Mutating a nanobody against an Eggerthellaceae arginine repressor

The surface that the nanobody covered on this Eggerthellaceae arginine repressor was largely helical, with a short strand and several loops, and it mixed hydrophobic side chains with acidic and basic ones. All the structures and binding changes described here were predicted by computation, not observed in an experiment.

Target sequence: MKKRMQRHDIIREIVRDNEIRTQRELASKLQAKGHECTQATISRDITDMGLLKSSEGIYVLPEDMRLHHMVAELVEEVYTAGYLVVVRTFPGGAAGVAGSIDNAGLVGSLGTVAGDNTIMIAARTPEDAESIREILDGLRRHRS

Starting nanobody: EVQLVESGGGLVQAGGSLRLSCVASGITLSSGYLAWYRQPPGNERDWVATILYSLKIYADSVKGRFTVSRDNAKNTLYLQMNSLEPEDTATYYCWDARANIWGQGTLVTVSS

Here is the predicted structure of the unmutated complex.
């Protein structure tokens, strides 16, 4: 279990950092990180992790797709107020969106608090708040 | 010191292609969120493309013609621009969310 979870974390890193188009490429990157695996194991991991290919044929993590989808579907407006990013969602959307934002690891985000339709993101600096606003506003407007 | 340096701009005929590069120093490309913007002469900066990890998102005006990519070994973000049109004329900038910095820009001029 721990070895499989450690392998999945490494696959996640590889997929996020590289344009992986084939299981063979994934296997090669895993081997370079000291994890030799059979093709059957890699195929099973892809299925278990829910990896899918984008329209460009690149493997994408489902959690990264979920961030984009949730922001695009549920976020109405994004504002800054000093160190805060204020995110307005459709009713009932704030908690799920906030979880997706936290998982993204946005630079300068210290954490989020979500109500029913509003998220407050605490940013390290006002400049970080504006960067976070720009990212979220971009994801909100730009459906894949 | 954290820097982004764009290059690869120039004068090109309509229908042509260019490949822009953005080389990062002081940070790594695995920072998670990178984007290309452009500023047409006398206008505000417009979003062009975003790469979030392996997810790629494009402005409608460039979709199908432009491709964003990165090479972690070279710490470089790329923008491949095909089927260029005069309205693509702009100074192109890369932006890194982690450092919240912009590059100096590279000028692309597309003549008819």
């Amino acid at each position: 279990m721990k070895k499989r979870m450690q392998r999945h974390d490494i696959i996640r890193e590889i997929v996020r950092d590289n344009e992986i188009r084939t299981q063979r490429e994934l296997a090669s990157k895993l081997q370079a990180k000291g994890h030799e695996c059979t093709q059957a194991t890699i195929s099973r991991d892809i299925t278990d992790m829910g990896l899918l290919k984008s329209s460009e044929g690149i493997y994408v993590l489902p959690e990264d797709m979920r961030l984009h989808h949730m922001v695009a579907e549920l976020v109405e407006e994004v504002y800054t107020a000093g160190y805060l990013v204020v995110v307005r969602t459709f009713p009932g959307g704030a908690a799920g969106v906030a979880g997706s934002i936290d998982n993204a690891g946005l630079v300068g985000s210290l954490g989020t608090v979500a109500g029913d339709n509003t998220i407050m993101i605490a940013a390290r600096t006002p400049e970080d708040a504006e960067s976070i606003r720009e990212i979220l506003d971009g994801l909100r407007r730009h459906r894949s | 010191e954290v820097q982004l340096v764009e290059s690869g701009g120039g004068l090109v005929q309509a229908g042509g292609s260019l490949r822009l590069s953005c080389v990062a120093s002081g940070i790594t490309l695995s920072s998670g969120y990178l984007a290309w913007y452009r500023q047409p002469p006398g206008n505000e900066r417009d979003w062009v493309a975003t790469i979030l990890y392996s997810l790629k998102i494009y402005a409608d005006s460039v979709k199908g013609r432009f491709t964003v990519s990165r090479d972690n070994a070279k710490n470089t973000l790329y923008l491949q621009m095909n089927s260029l049109e005069p309205e693509d004329t702009a100074t192109y900038y890369c932006w890194d969310a982690r450092a919240n910095i912009w590059g100096q820009g590279t000028l692309v001029t597309v003549s008819s």

Residues are numbered sequentially along each chain, not by an antibody scheme. Every mutation was in the binder, and each round was built on, and compared with, the best design so far.

Round 1. Tyr53→Glu and Tyr58→Leu, both in CDR2, came out far behind the starting design in the prediction. Tyr53 had rested against target Arg16 and Asp64, and Tyr58 had hydrogen-bonded to target Glu56. The variant could not be placed reliably, so its contacts were unknown. A carboxylate near target Asp64 may have been repelled, and leucine had no hydroxyl to offer.

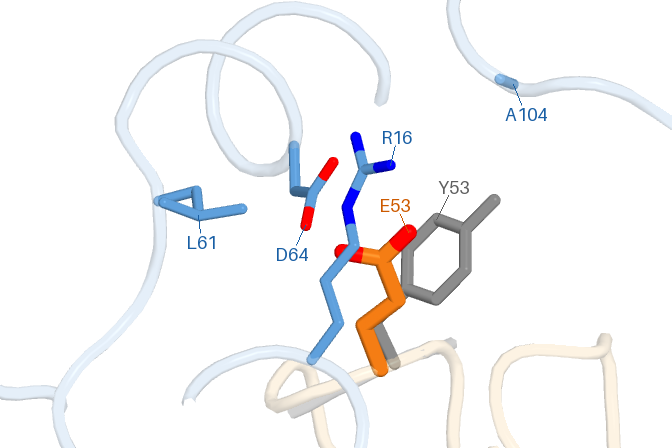
Tyr53→Glu laid onto the earlier pose near target Arg16, Asp64 and Ala104, with the old side chain gray, the new one orange and target residues blue. Here and below, any dashes link polar atoms that lie close in one sampled model; the description keeps to bonds found in a majority of the models.

Round 2. Ser30→Asn in CDR1 was predicted to be helpful and was kept. Serine had only grazed target Asp17, and asparagine made no lasting contact, so the site itself offered no explanation. The benefit may have been indirect, since binder Tyr33 now reached target Leu139 and binder Leu55 reached target Met65.

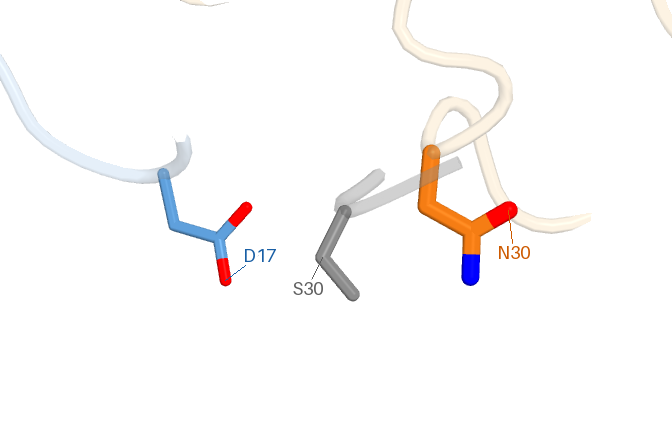
Ser30→Asn, shown with target Asp17.

Round 3. Leu55→Met with Lys56→His came out behind in the prediction and was dropped. Methionine kept leucine's contacts with target Val60, Met65 and His68 and added Asp64. Histidine replaced lysine's salt bridges to target Glu19 and Glu56 with hydrogen bonds. A mostly neutral ring probably suited those carboxylates less well, although the two mutations were not separated.

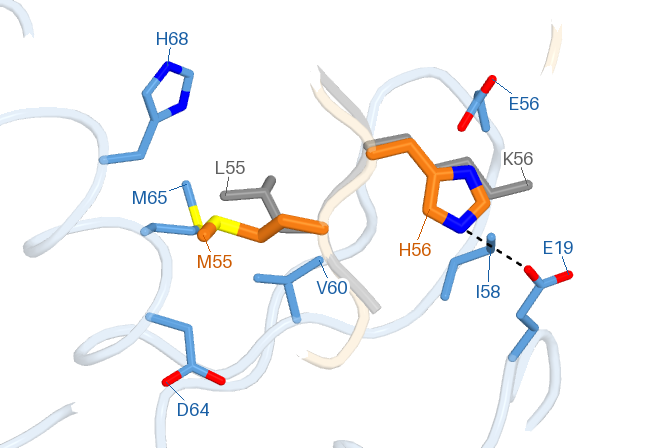
Leu55→Met and Lys56→His among target Glu19, Glu56, Val60, Asp64, Met65 and His68.

Round 4. Ser31→Phe and Ile57→Thr were predicted to be very harmful together. Ser31 had just brushed target Val107, whereas phenylalanine lay against target Asp17. Ile57 had touched target His68 and His142, and threonine kept only His68. Either a hydrophobic ring beside an acid or the loss of nonpolar bulk at 57 could have been responsible.

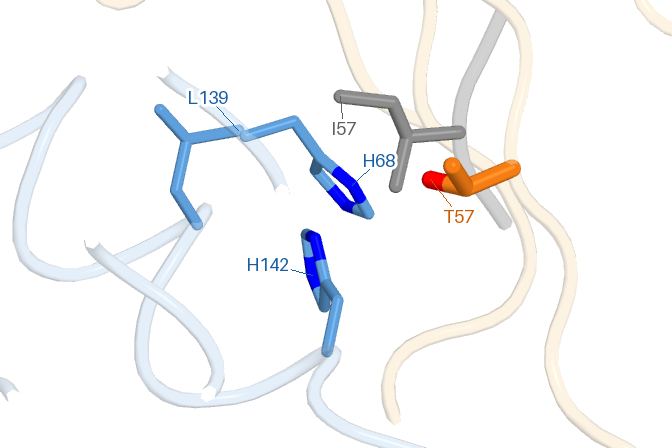
Ile57→Thr beside target His68, Leu139 and His142.

Round 5. Leu52→Phe and Tyr53→Arg came out ahead in the prediction, and both were carried forward. Leucine had contacted target Leu67 and Leu139, and the larger ring extended across this hydrophobic patch to Leu106 and Ile135. Arginine kept tyrosine's contact with target Arg16, despite their like charges, and its hydrogen bond to the backbone of target Ala104. It also bonded to the backbone of target Gly105 and formed a salt bridge with target Asp64. Nearby, binder Ser31 engaged target Arg16 and Asp17. Either mutation could have supplied the gain.

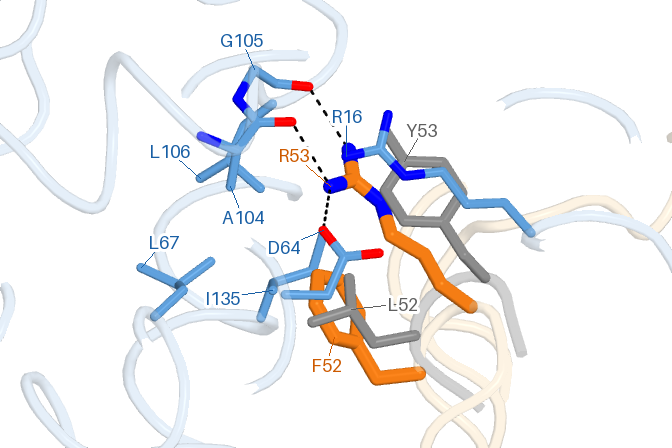
Leu52→Phe and Tyr53→Arg with target Arg16, Asp64, Leu67, Ala104, Gly105, Leu106 and Ile135.

Round 6. Arg53→Lys with Ser54→Gly fell far behind in the prediction. Lysine preserved the bonds to the backbone of target Ala104 and Gly105 but lost the salt bridge to Asp64. Glycine gave up serine's contact with target Val15 and its hydrogen bond to the backbone of target Tyr59. Losing that tie to the strand, along with glycine's flexibility, may have loosened CDR2.

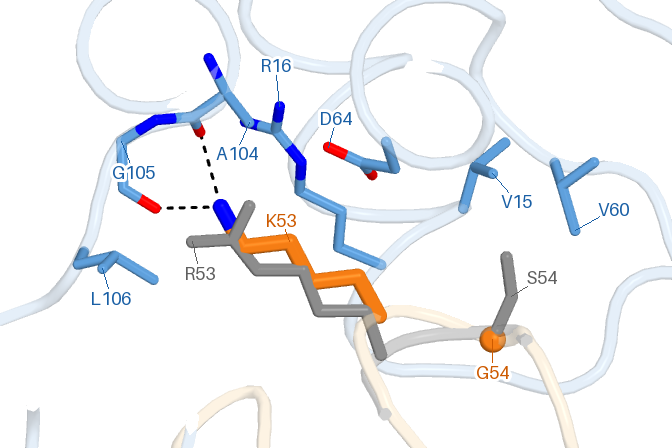
Arg53→Lys and Ser54→Gly near target Val15, Arg16, Asp64, Ala104 and Gly105.

Round 7. Leu55→Val was predicted to be harmless but brought no gain, so leucine stayed. The shorter side chain lost target Val60 while still meeting Asp64 and Met65, which suggested that reaching Val60 was dispensable.

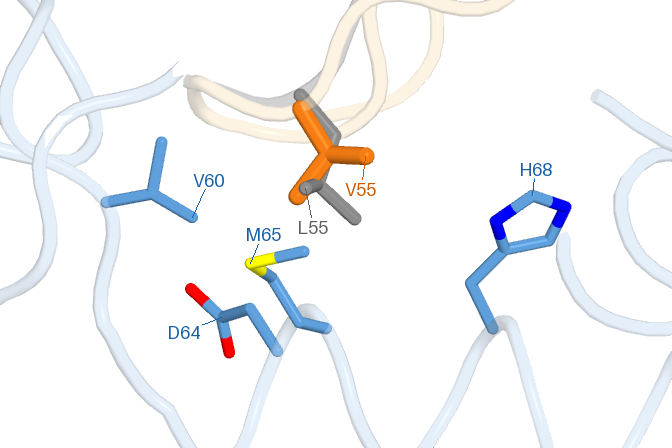
Leu55→Val beside target Val60, Asp64, Met65 and His68.

Round 8. Thr50→Asp and Phe52→Ala left the variant far behind in the prediction. Aspartate hydrogen-bonded to target His142, which threonine had hardly reached. Alanine, however, lost the ring's contacts with target Leu67, Leu106 and Ile135 and only skimmed Leu139. Uncovering that patch was a likely cost, though the new charge may have contributed.

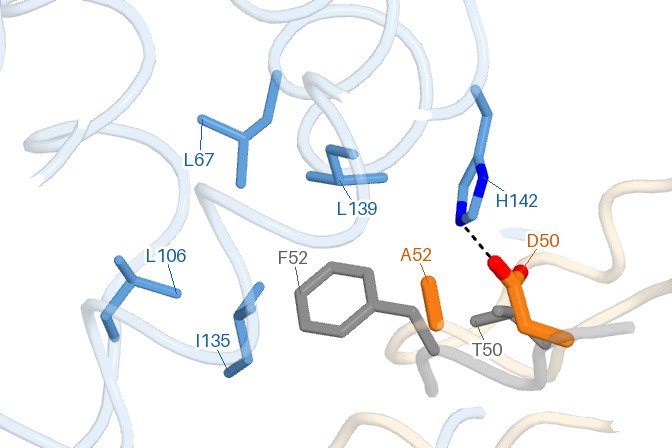
Thr50→Asp and Phe52→Ala with target Leu67, Leu106, Ile135, Leu139 and His142.

Round 9. Tyr33→His combined with Lys56→Tyr was predicted to be strongly harmful. Tyr33 had lain along target Ile135, Gly138 and Leu139 and hydrogen-bonded to His142, while the smaller histidine met only target Glu134 and Ile135. Tyr56 bonded to target Glu19 and touched Ile58, but could not replace lysine's salt bridges. Binder Tyr58 also lost its bond to target Glu56, so both regions plausibly suffered.

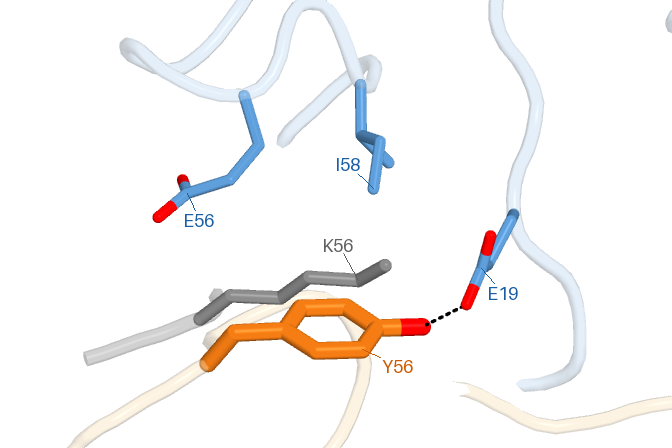
Lys56→Tyr near target Glu19, Glu56 and Ile58.

Round 10. With Ile57→Val and Arg98→Ser, the design came out behind in the prediction. Valine retained target His68 and Ser144 but lost His142, as threonine had. Position 98 in CDR3 only brushed target Ser131 before and after. The contacts pointed toward the missing methyl group at 57, although removing arginine's charge could also have mattered.

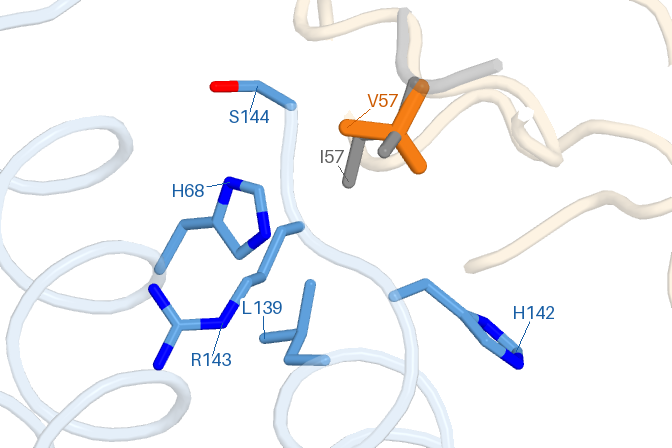
Ile57→Val among target His68, Leu139, His142 and Ser144.

Round 11. Tyr33→His, this time with Lys56→Trp, came out far behind in the prediction. The binder shifted on the target, and of tyrosine's partners His33 kept only target Ile135. Tryptophan leaned on target Glu19 and Ile58 in place of the salt bridges. Every variant lacking Lys56 had fallen behind, consistent with a need for positive charge there, though each carried a second mutation.

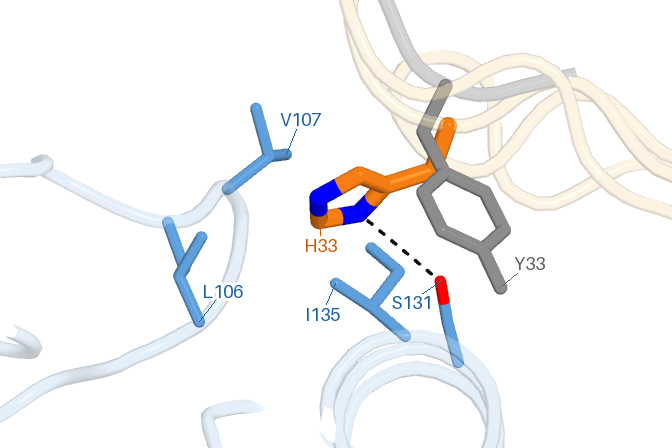
Tyr33→His, with the old binder laid onto the new pose, near target Leu106, Val107, Ser131 and Ile135.

Round 12. Leu34→Gly and Trp95→Lys were predicted to be helpful, and the pair joined the best design so far. Trp95 in CDR3 had simply rested against target Glu134. Lysine added a salt bridge to it, despite lying near target Arg133. Binder Tyr33 gained hydrogen bonds to the same glutamate, while binder Ser31 let go of target Arg16 and Asp17. Charge pairing was an attractive explanation, but position 34, which had no stable target contact in either form, might have acted by repositioning its neighbor.

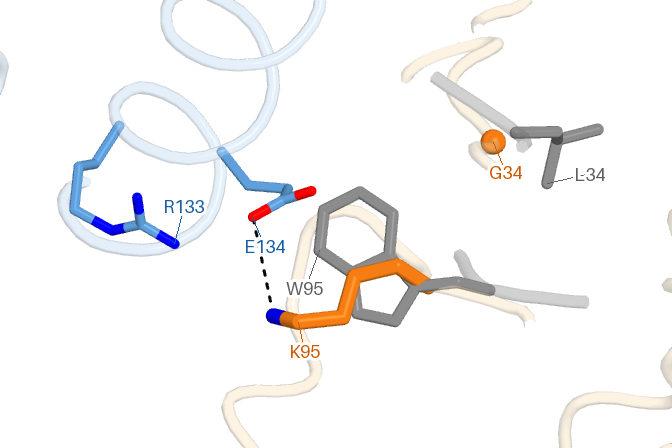
Leu34→Gly and Trp95→Lys, shown with target Arg133 and Glu134.

Round 13. Phe52→Ala alone was predicted to be very harmful. Alanine kept target Leu139 but lost Leu106 and Ile135, the pose moved, and binder Tyr33 lost its hydrogen bonds to target Glu134. With the mutation isolated, the result suggested that hydrophobic bulk at 52 helped seat the whole binder.

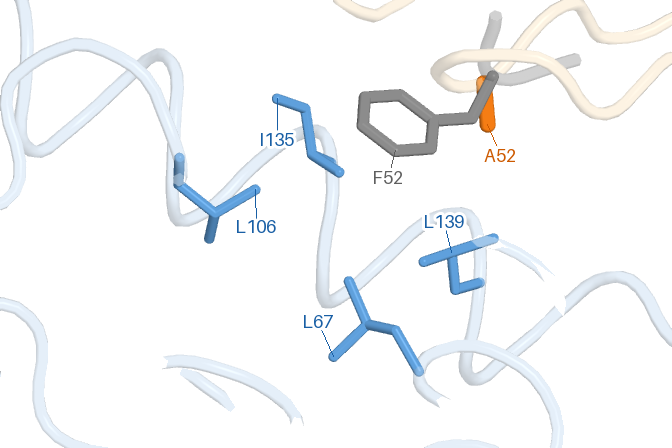
Phe52→Ala beside target Leu67, Leu106, Ile135 and Leu139.

Round 14. Tyr33→Pro came out behind in the prediction. Proline still touched target Glu134 and Ile135, but lost Gly138 and the hydrogen bonds to the glutamate's side chain and backbone. Tyrosine's reach and hydroxyl were probably useful, and proline may also have constrained CDR1.

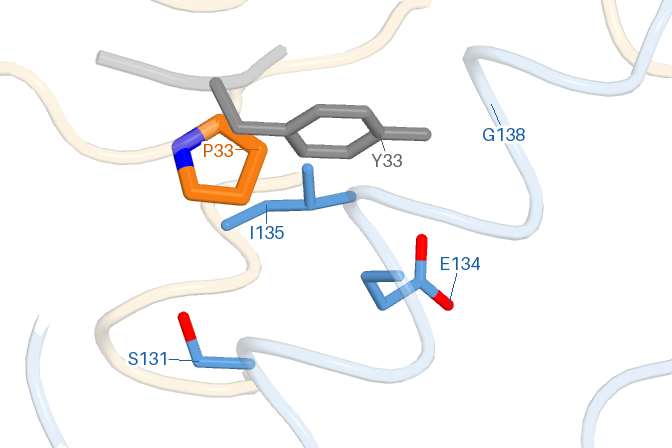
Tyr33→Pro with target Ser131, Glu134, Ile135 and Gly138.

Round 15. Leu55→Phe put the design far behind in the prediction. The ring kept target Val60, Asp64 and Met65 and even added His68, but binder Tyr33 lost contact with target Gly138, and binder Thr50 lost its hydrogen bond to that residue's backbone. Extra bulk here may have pried another part of the interface loose.

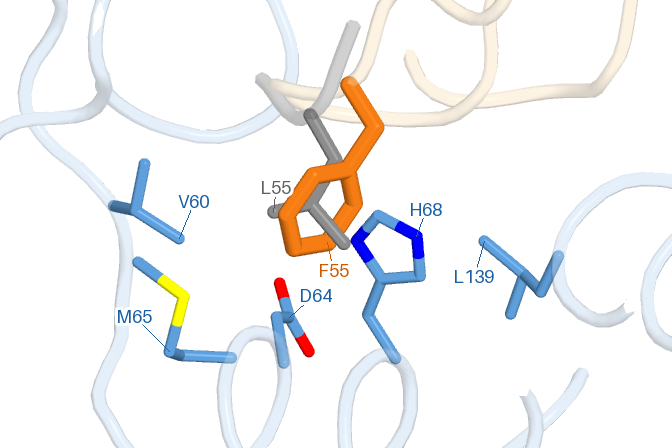
Leu55→Phe among target Val60, Asp64, Met65, His68 and Leu139.

Round 16. Arg53→Tyr, a reversion, came out about level in the prediction, and arginine was retained. Tyrosine stayed against target Arg16 without the salt bridge to Asp64 or the bonds to Ala104 and Gly105. Relief of charge repulsion, and new contacts from binder Phe52 to target Asp64 and Leu67, may have compensated. This hinted that Phe52 had mattered more in round 5, although the background had since changed.

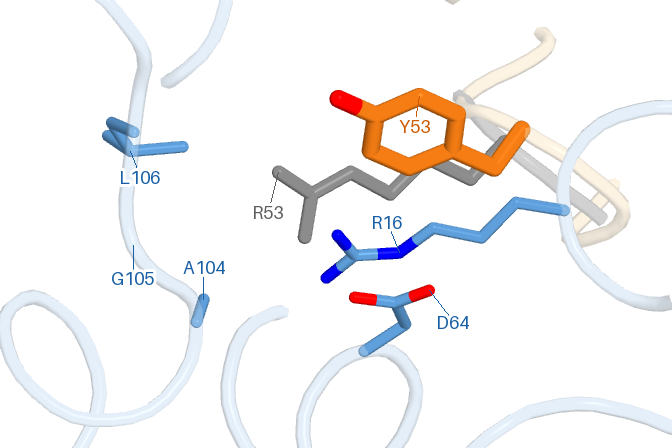
Arg53→Tyr near target Arg16, Asp64, Ala104 and Gly105.

Round 17. Asn30→Gln and Ala97→Val were predicted to be harmful. Glutamine just reached target Asp17, where asparagine had no settled partner. Valine kept alanine's contact with target Ser131 but traded Ile135 for Glu134, and binder Tyr33 lost its bond to that glutamate's side chain. The branched residue may have crowded this helix, but it was not tested alone.

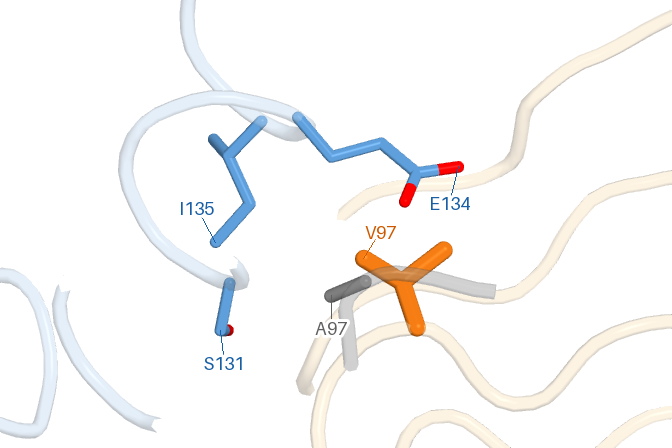
Ala97→Val beside target Ser131, Glu134 and Ile135.

Round 18. Phe52→Tyr with Lys95→Trp came out behind in the prediction. Tyrosine held target Ile135 and Leu139 but lost Leu106, perhaps because its hydroxyl suited the hydrophobic patch poorly. Tryptophan touched target Glu134 without a salt bridge, and binder Tyr33 disengaged from that glutamate even though binder Gly34 remained. This fitted a role for Lys95 without isolating it.

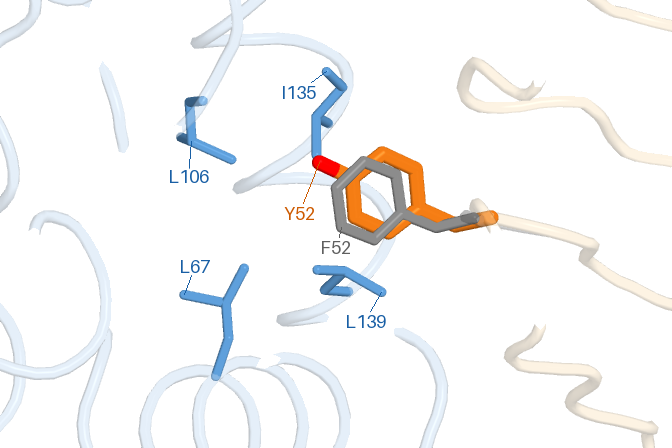
Phe52→Tyr with target Leu67, Leu106, Ile135 and Leu139.

The best design overall was that of round 12, which came out far ahead of the start in the prediction. It carried Ser30→Asn, Leu34→Gly, Leu52→Phe, Tyr53→Arg and Trp95→Lys.

Final nanobody: EVQLVESGGGLVQAGGSLRLSCVASGITLNSGYGAWYRQPPGNERDWVATIFRSLKIYADSVKGRFTVSRDNAKNTLYLQMNSLEPEDTATYYCKDARANIWGQGTLVTVSS

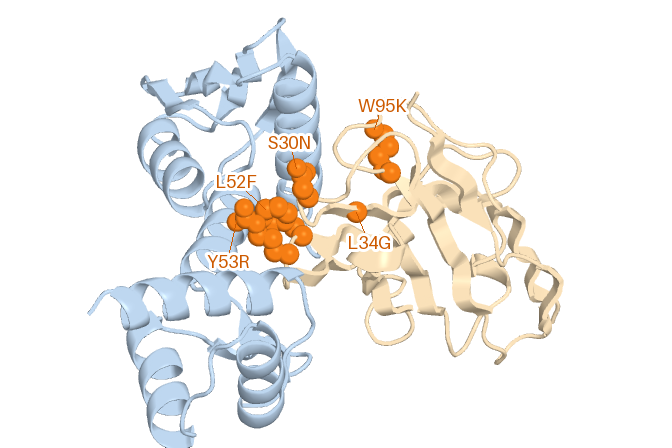
The final complex, with the target pale blue, the binder pale orange and side chains that differ from the start as orange spheres.

The predictions favored a binder with a hydrophobic center flanked by charge pairs. Single mutations gave the clearest support to Phe52 on target Leu106, Ile135 and Leu139, to Tyr33 along the target helix at Glu134, and to a modest aliphatic residue, leucine or valine, at binder position 55. Asn30 also helped, for no evident local reason. Paired mutations suggested lysine at 56 for target Glu19 and Glu56, and lysine at 95, accompanied by Gly34, for target Glu134. With the same caution, they supported keeping binder Ser54 and Tyr58 for hydrogen bonding, Ile57 for nonpolar contact and a small Ala97. Position 53 accepted arginine or tyrosine. The predictions argued against alanine at 52, proline at 33 and phenylalanine at 55, and, less directly, against an acid at 53 or removing the positive charges that faced the target's glutamates.